Q: A tyrosine on one of the target's helices sits in the middle of this site, with several binder side chains gathered around it. The target is a DJ-1/PfpI family protein from Campylobacterales, possibly just one domain of it, and the binder is a nanobody.

Target: MARVCVPLAKGFEEIEAVSLIDVMRRGGIDVVVAGVNEELVTGANGITLKADTDIKYVIADDLDMIVLPGGWDGTYALAENPTVQQLLKEMQAKEKIVGAICAAP

Starting nanobody: QVQLQESGGGLVQPGGSLRLSCAASGSVSSIYDYGWYRQAPGKQRELVAAINADGDTYYADSVKGRFTISRDNAKNTVYLQMNSLKPEDTAVYYCTALDLEVLELYWGQGTQVTVSS

Structure prediction before any mutation:
Amino acid sequence: MARVCVPLAKGFEEIEAVSLIDVMRRGGIDVVVAGVNEELVTGANGITLKADTDIKYVIADDLDMIVLPGGWDGTYALAENPTVQQLLKEMQAKEKIVGAICAAP
Amino acid sequence: QVQLQESGGGLVQPGGSLRLSCAASGSVSSIYDYGWYRQAPGKQRELVAAINADGDTYYADSVKGRFTISRDNAKNTVYLQMNSLKPEDTAVYYCTALDLEVLELYWGQGTQVTVSS
Repeated sequence: MARVCVPLAKGFEEIEAVSLIDVMRRGGIDVVVAGVNEELVTGANGITLKADTDIKYVIADDLDMIVLPGGWDGTYALAENPTVQQLLKEMQAKEKIVGAICAAP
Repeated sequence: QVQLQESGGGLVQPGGSLRLSCAASGSVSSIYDYGWYRQAPGKQRELVAAINADGDTYYADSVKGRFTISRDNAKNTVYLQMNSLKPEDTAVYYCTALDLEVLELYWGQGTQVTVSS
């Protein structure tokens, strides 16, 4: 079973994030929603999601893919975060899939 | 590697204007977003403005209507026009470039903007 991480930071794009999570789970994919230092993550349009875990507990060996939702504030928060950056570098070094939804609406 | 060089900072009176420029060089083909951050003494860095390859823009609420970001793709240069400057705009301004393929944020060295009588 494929396992995919969807990291969420404050300001994430809710339509993109929820669509990714829902569609992948309907397809039988094990989706882990990981918050960036927050359990309850509020998106760009005021919708709050409860994450499954914190990004600090996510390790690249457990994943097949990491998918980044959009949102101006959310994307830049992920880009600034050292833990997210370390995970992305490990995914790339292990030749695992890194995907991104367009950052700018 | 991407290198970013800012220019245009300085001292300006309240209500004045400044235009910051940032020249990007190096491996720029994968850069999708350019942006400007600022950091005032004792405060966290904040994203002030960003512009993507399609020309869509983002502004922080504190600068919306006063600041304008633009880019010149032929010169790999991004600009920040700052109008109606206030003392609270005083900060070091950093140019940034975002490589969307790996979500890596490159930083310039920063340029000081001081808004004071």

How do the two meet?

A: Every structure here is modelled, and every verdict on binding is a prediction drawn from those models. Numbering runs sequentially along each chain, without an antibody scheme. The target's Tyr76 is surrounded by binder residues Asp33, Tyr37, Leu47, Ala50, Leu98 and Leu105. The nanobody's CDR2 loop covers target Trp72, while its CDR3 places Leu103 against a hydrophobic patch. Each mutant is compared with the parent, the best design so far.

Q: What happens with Asp33 to Ser, Asn52 to Asp, Glu101 to Ala and Val102 to Ile?

A: Predicted affinity holds about level, so the parent stays. In CDR1, Ser33 keeps the hydrogen bond to target Tyr76 but packs against Trp72 instead. Asp52 rests on that tryptophan as Asn did. In CDR3, Ala101 only grazes the target, Ile102 loosens the contact with target Gln92, and binder Leu100 reaches target Cys102. Gains and losses may cancel.

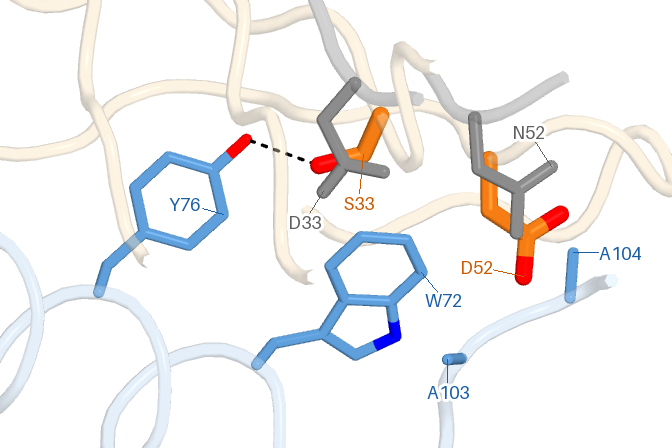
Asp33 to Ser and Asn52 to Asp near target Trp72 and Tyr76, with old side chains gray, new ones orange and target residues blue. Dashes in these pictures mark polar contacts in a single prediction; the text follows the consensus of the predictions, so the two can differ.

Q: And Asp33 to Met, Asp56 to Ile, Tyr58 to Phe and Glu101 to Phe?

A: The modelled interaction gets much weaker, with no reliable placement of the nanobody. In the parent, Asp33 hydrogen-bonds to target Tyr76, and CDR2's Tyr58 to target Asp73. Met and Phe lack the groups that make those bonds, a plausible cost, though four edits share the blame.

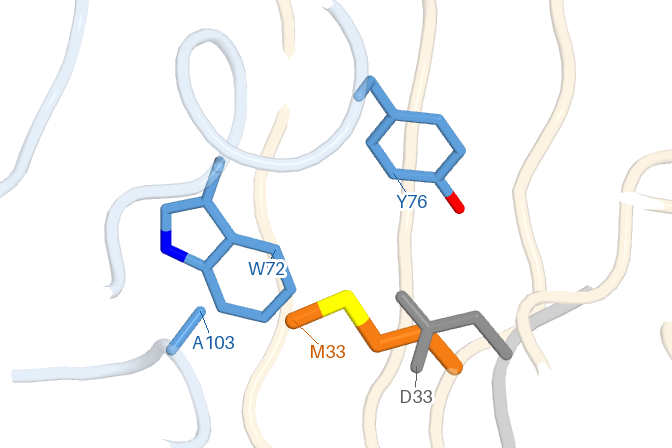
Asp33 to Met beside target Trp72, Tyr76 and Ala103.

Q: What about Tyr34 to Ile, Asp56 to Lys, Thr57 to Glu and Tyr58 to Met?

A: Predicted affinity falls sharply, and the binding mode becomes uncertain. The first three positions only skim target Tyr76 or Trp72 in the parent. Tyr58 is the substantial contact, and Met offers neither its ring for Trp72 nor its hydroxyl for Asp73, making it a reasonable suspect.

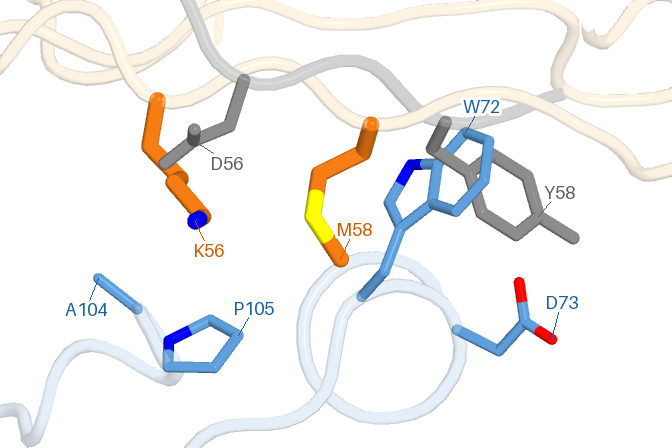
Tyr58 to Met and Asp56 to Lys near target Trp72, Asp73 and Pro105.

Q: Asp33 to Glu by itself?

A: This mutant is expected to be a far weaker binder, and it has no dependable docked structure. Glu keeps the charge but adds a methylene. In this parent, the extra reach may upset the hydrogen bond to target Tyr76, though no contacts are available to confirm it.

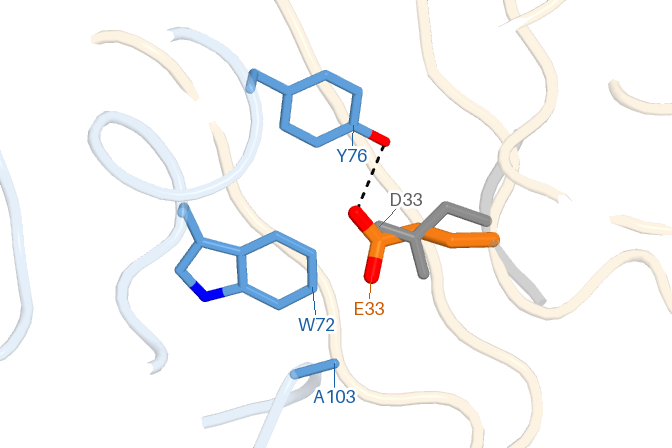
Asp33 to Glu alongside target Trp72 and Tyr76.

Q: How do Tyr32 to Met, Tyr58 to Asn, Val102 to Asn and Leu105 to Ile fare?

A: The modelled interaction weakens greatly, leaving the pose unresolved. Tyr32 has no lasting contact in the parent, but the others do: Tyr58 with target Trp72 and Asp73, Val102 with Gln92, and Leu105 with Tyr76 and Ala79. Altering three packing surfaces together may be too much.

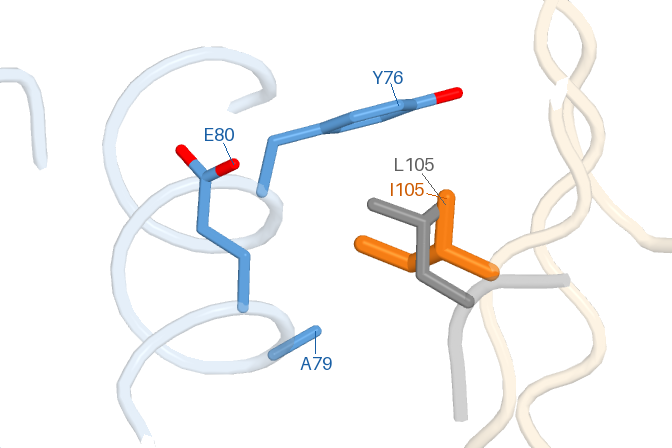
Leu105 to Ile next to target Tyr76, Ala79 and Glu80.

Q: Asp33 to Trp, Ala50 to Ile, Asp56 to Phe and Glu104 to Ser?

A: Predicted affinity falls a long way, and no convincing complex forms. The small Ala50 of CDR2 fits against both target Trp72 and Tyr76, with Asp33 also on Tyr76. Enlarging both could crowd those rings. Positions 56 and 104 make only glancing contacts in the parent.

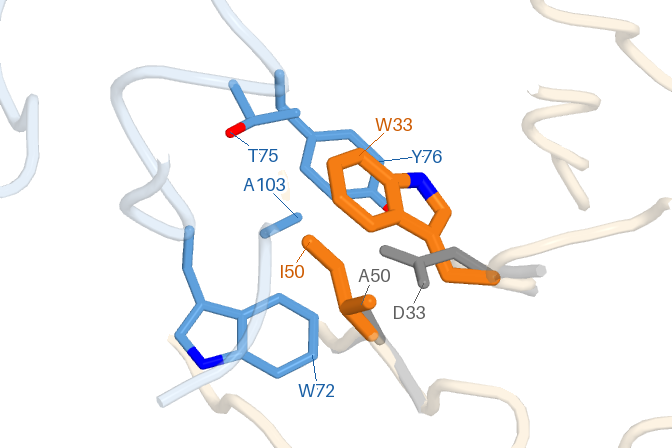
Asp33 to Trp and Ala50 to Ile, overlaid on the parent's pose, with target Trp72, Thr75 and Tyr76.

Q: Glu101 to Ala on its own?

A: The modelled interaction gets stronger, and this mutant becomes the parent. Neither side chain has a persistent target contact, and binder Asp33 actually loses its hold on Tyr76, so the contacts don't explain the gain. Removing a charge from CDR3 might help the loop settle.

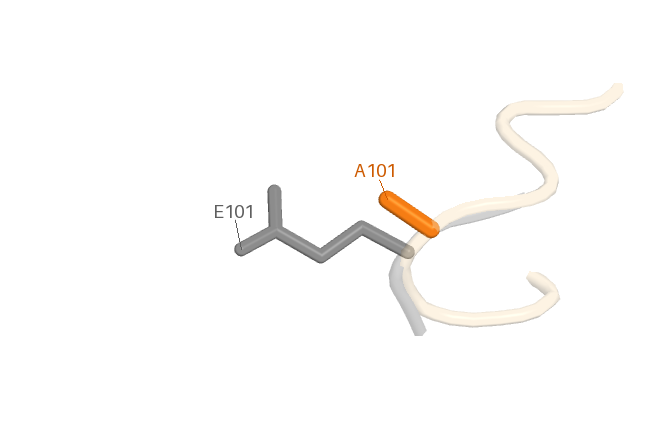
Glu101 to Ala, with no target residue near enough to draw.

Q: What does Tyr58 to Asn do?

A: Predicted affinity falls. Asn58 still touches target Trp72 but loses both the packing and the hydrogen bond with Asp73, probably because it is too short. Binder Asp33 regains its bond to Tyr76, which does not make up the difference.

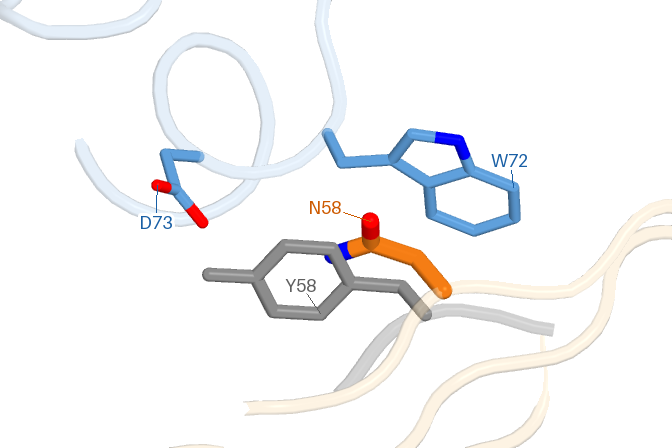
Tyr58 to Asn beside target Trp72 and Asp73.

Q: And Asp56 to Trp with Tyr58 to Phe?

A: The pair is expected to make a much weaker binder, with no trustworthy pose. Phe58 keeps a ring but cannot hydrogen-bond to target Asp73, while Trp56 adds bulk where Asp only brushed Trp72 and Pro105. Either could be responsible.

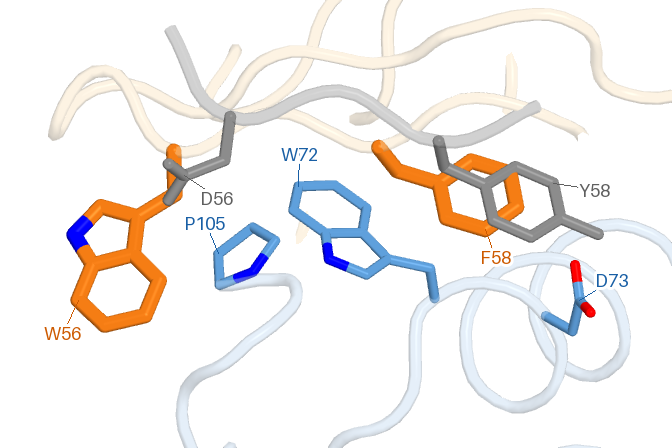
Tyr58 to Phe and Asp56 to Trp near target Trp72, Asp73 and Pro105.

Q: What about Leu103 to Tyr, in CDR3?

A: The modelled interaction gets weaker. Like Leu, Tyr packs against target Leu68, Leu78, Ala79 and Leu88, with its backbone hydrogen-bonded to Gln85, and it adds Thr75. Touching more need not mean fitting better: a rigid ring with a polar tip may suit this aliphatic patch less well.

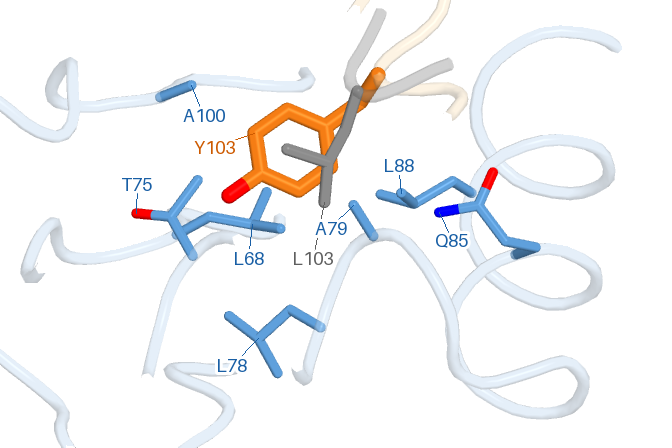
Leu103 to Tyr among target Leu68, Thr75, Leu78, Ala79 and Leu88.

Q: And Leu103 to Tyr together with Tyr34 to Ser?

A: Predicted affinity falls here too. In CDR1, Ser34 grazes target Tyr76 just as Tyr did. Tyr103 gains target Thr75 and Ala100 but loses Leu78. Since that edit is unfavorable alone, it could account for the result.

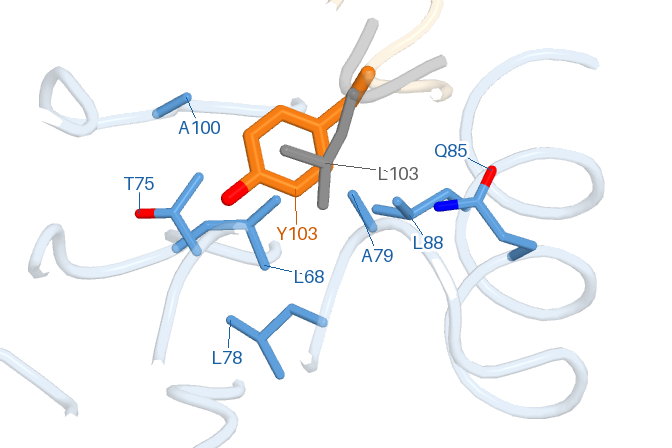
Leu103 to Tyr with target Leu68, Thr75, Leu78 and Ala100.

Q: Ala50 to Leu, Thr57 to Lys, Thr96 to Leu and Leu103 to Thr?

A: A far weaker binder is expected, and the model cannot place it confidently. Leu50 may crowd target Trp72 and Tyr76, while Thr103 is probably too short and polar for the leucine-rich patch. The two replaced threonines lie at the fringe of the interface, and no edit can be singled out.

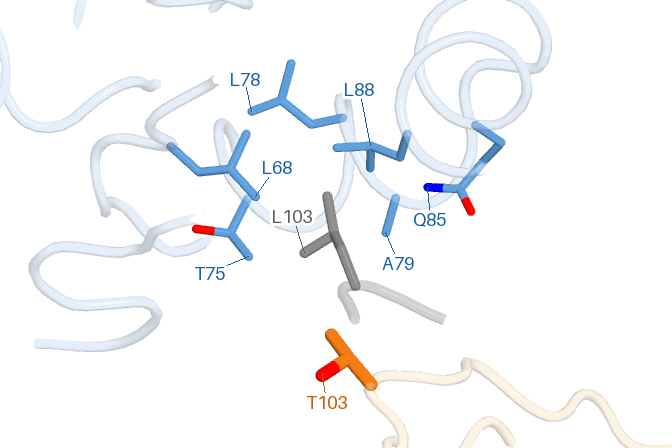
Leu103 to Thr, overlaid on the parent's pose, with target Leu68, Leu78, Ala79 and Leu88.

Q: How about Leu103 to Arg with Glu104 to Leu?

A: The modelled interaction weakens. Arg103 hydrogen-bonds to target Thr75 and keeps Leu68, but gives up Leu78, Ala79 and Leu88. Leu104 finds target Leu88 and Lys89, where Glu only skimmed Gln85. Elsewhere, binder Asp33 recovers Tyr76 while binder Leu105 loses it. A charge in the hydrophobic patch may outweigh the gains.

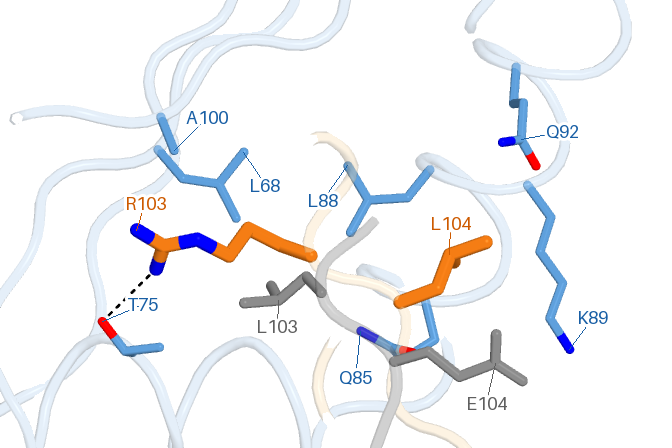
Leu103 to Arg and Glu104 to Leu near target Leu68, Thr75, Leu88 and Lys89.

Q: Tyr58 to His, Asp99 to Arg, Leu100 to Phe and Val102 to Ile?

A: Predicted affinity rises, and all four edits pass into the new parent. His58 retains the packing on target Trp72 and the hydrogen bond to Asp73. Ile102 packs on target Leu88, Lys89, Gln92 and Val98 and bonds through its backbone to Gln85, where this parent's Val made only light contact. Arg99 and Phe100 have no lasting contacts, so Leu100's touch on target Ala103 disappears. Binder Asp33 also regains Tyr76. Ile102 shows the clearest gain, but the same edit appears in the first, neutral mutant, so credit belongs to the set.

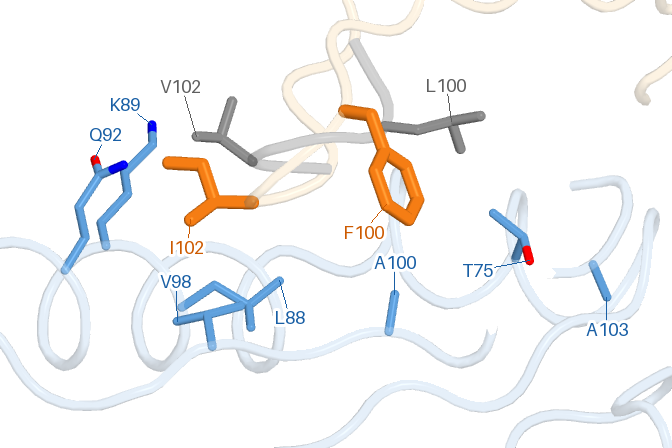
Val102 to Ile and Leu100 to Phe near target Leu88, Lys89, Gln92, Val98 and Ala103.

Q: What follows from Asp33 to Tyr and Ile51 to Phe?

A: This mutant is expected to be a weaker binder. Tyr33 packs on target Trp72 and Thr75 but loses the hydrogen bond and packing with Tyr76. In CDR2, Phe51 skims Trp72 as Ile did. Binder Ile102 and Leu105 also slip off target Val98 and Glu80 respectively, suggesting that the added bulk shifts the fit.

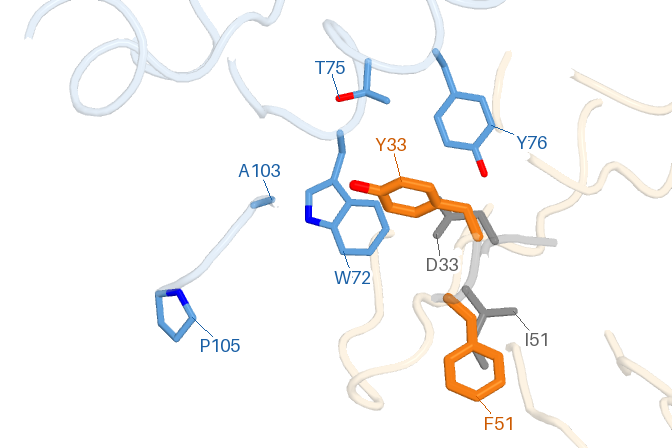
Asp33 to Tyr and Ile51 to Phe around target Trp72, Thr75 and Tyr76.

Q: And Tyr32 to Asp with Asp33 to Glu?

A: The modelled interaction gets stronger, making this the parent. Glu33 keeps the hydrogen bond to target Tyr76 and now packs on Trp72, while position 32 still has no steady contact. Asp33 to Glu alone is strongly unfavorable in the starting design, so context matters. Asp32 or the edits inherited since may let the longer side chain fit.

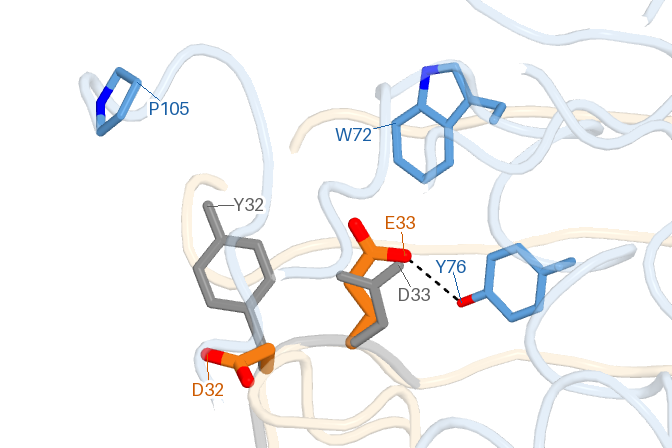
Asp33 to Glu and Tyr32 to Asp near target Trp72, Tyr76 and Pro105.

Q: Leu103 to Asn with Glu104 to Val?

A: Predicted affinity falls steeply. Asn103 adds hydrogen bonds to target Gln85 and the backbone of Ala79, but loses Leu78. Binder Ile102 lets go of target Gln85, Gln92 and Val98, while Val104 only brushes Gln85, as Glu did. The new polar bonds apparently cannot replace the hydrophobic fit.

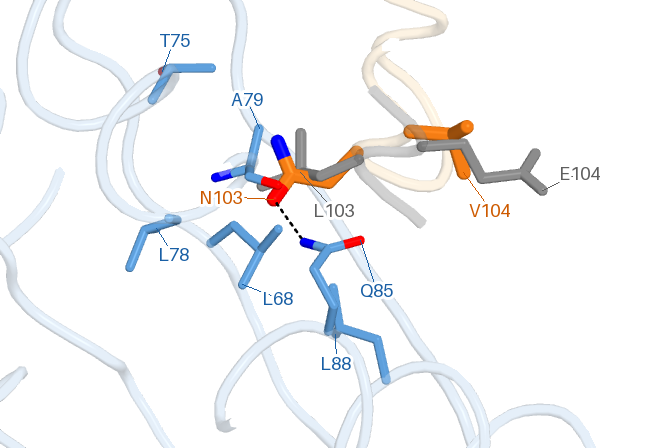
Leu103 to Asn and Glu104 to Val with target Leu68, Leu78, Ala79 and Gln85.

Q: Which design comes out best?

A: The one carrying Asp32, Glu33, His58, Arg99, Phe100, Ala101 and Ile102. Its interface is confidently modelled, and it is expected to be a far stronger binder than the starting nanobody.

Final nanobody: QVQLQESGGGLVQPGGSLRLSCAASGSVSSIDEYGWYRQAPGKQRELVAAINADGDTHYADSVKGRFTISRDNAKNTVYLQMNSLKPEDTAVYYCTALRFAILELYWGQGTQVTVSS

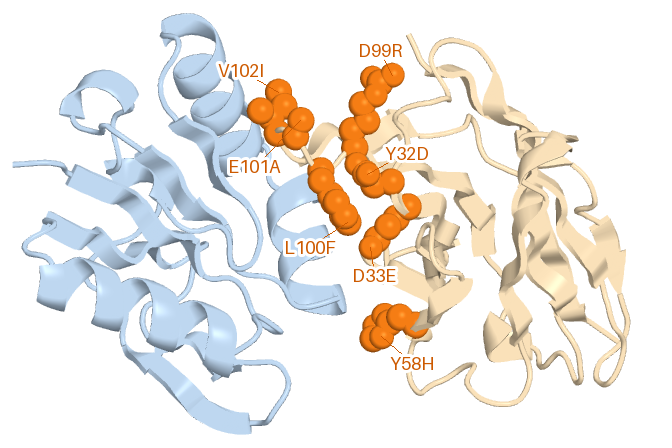
The whole final complex, with the target pale blue, the binder pale orange and side chains that differ from the start as orange spheres.

Q: So what does this target want from a binder?

A: The predictions favor a snug cover over target Tyr76, built from the binder's Tyr37, Leu47, Ala50, Leu98 and Leu105, with Tyr37 also hydrogen-bonding to target Glu80. They favor a binder residue at 33 that can hydrogen-bond to Tyr76, although the best length depends on context. At 58, they favor Tyr or His, rings that rest on target Trp72 and bond to Asp73.

In CDR3, they favor Leu103 against target Leu68, Leu78, Ala79 and Leu88, with Ile102 on Gln92 and Val98, and both backbones bonded to Gln85. Ala is preferred to Glu at binder position 101, despite making no steady contact.

The things to avoid are aromatic, polar or charged replacements for Leu103, and losing the bond from position 58 to target Asp73. Bulk at binder positions 33 and 50 also looks risky, though it appears only alongside other edits.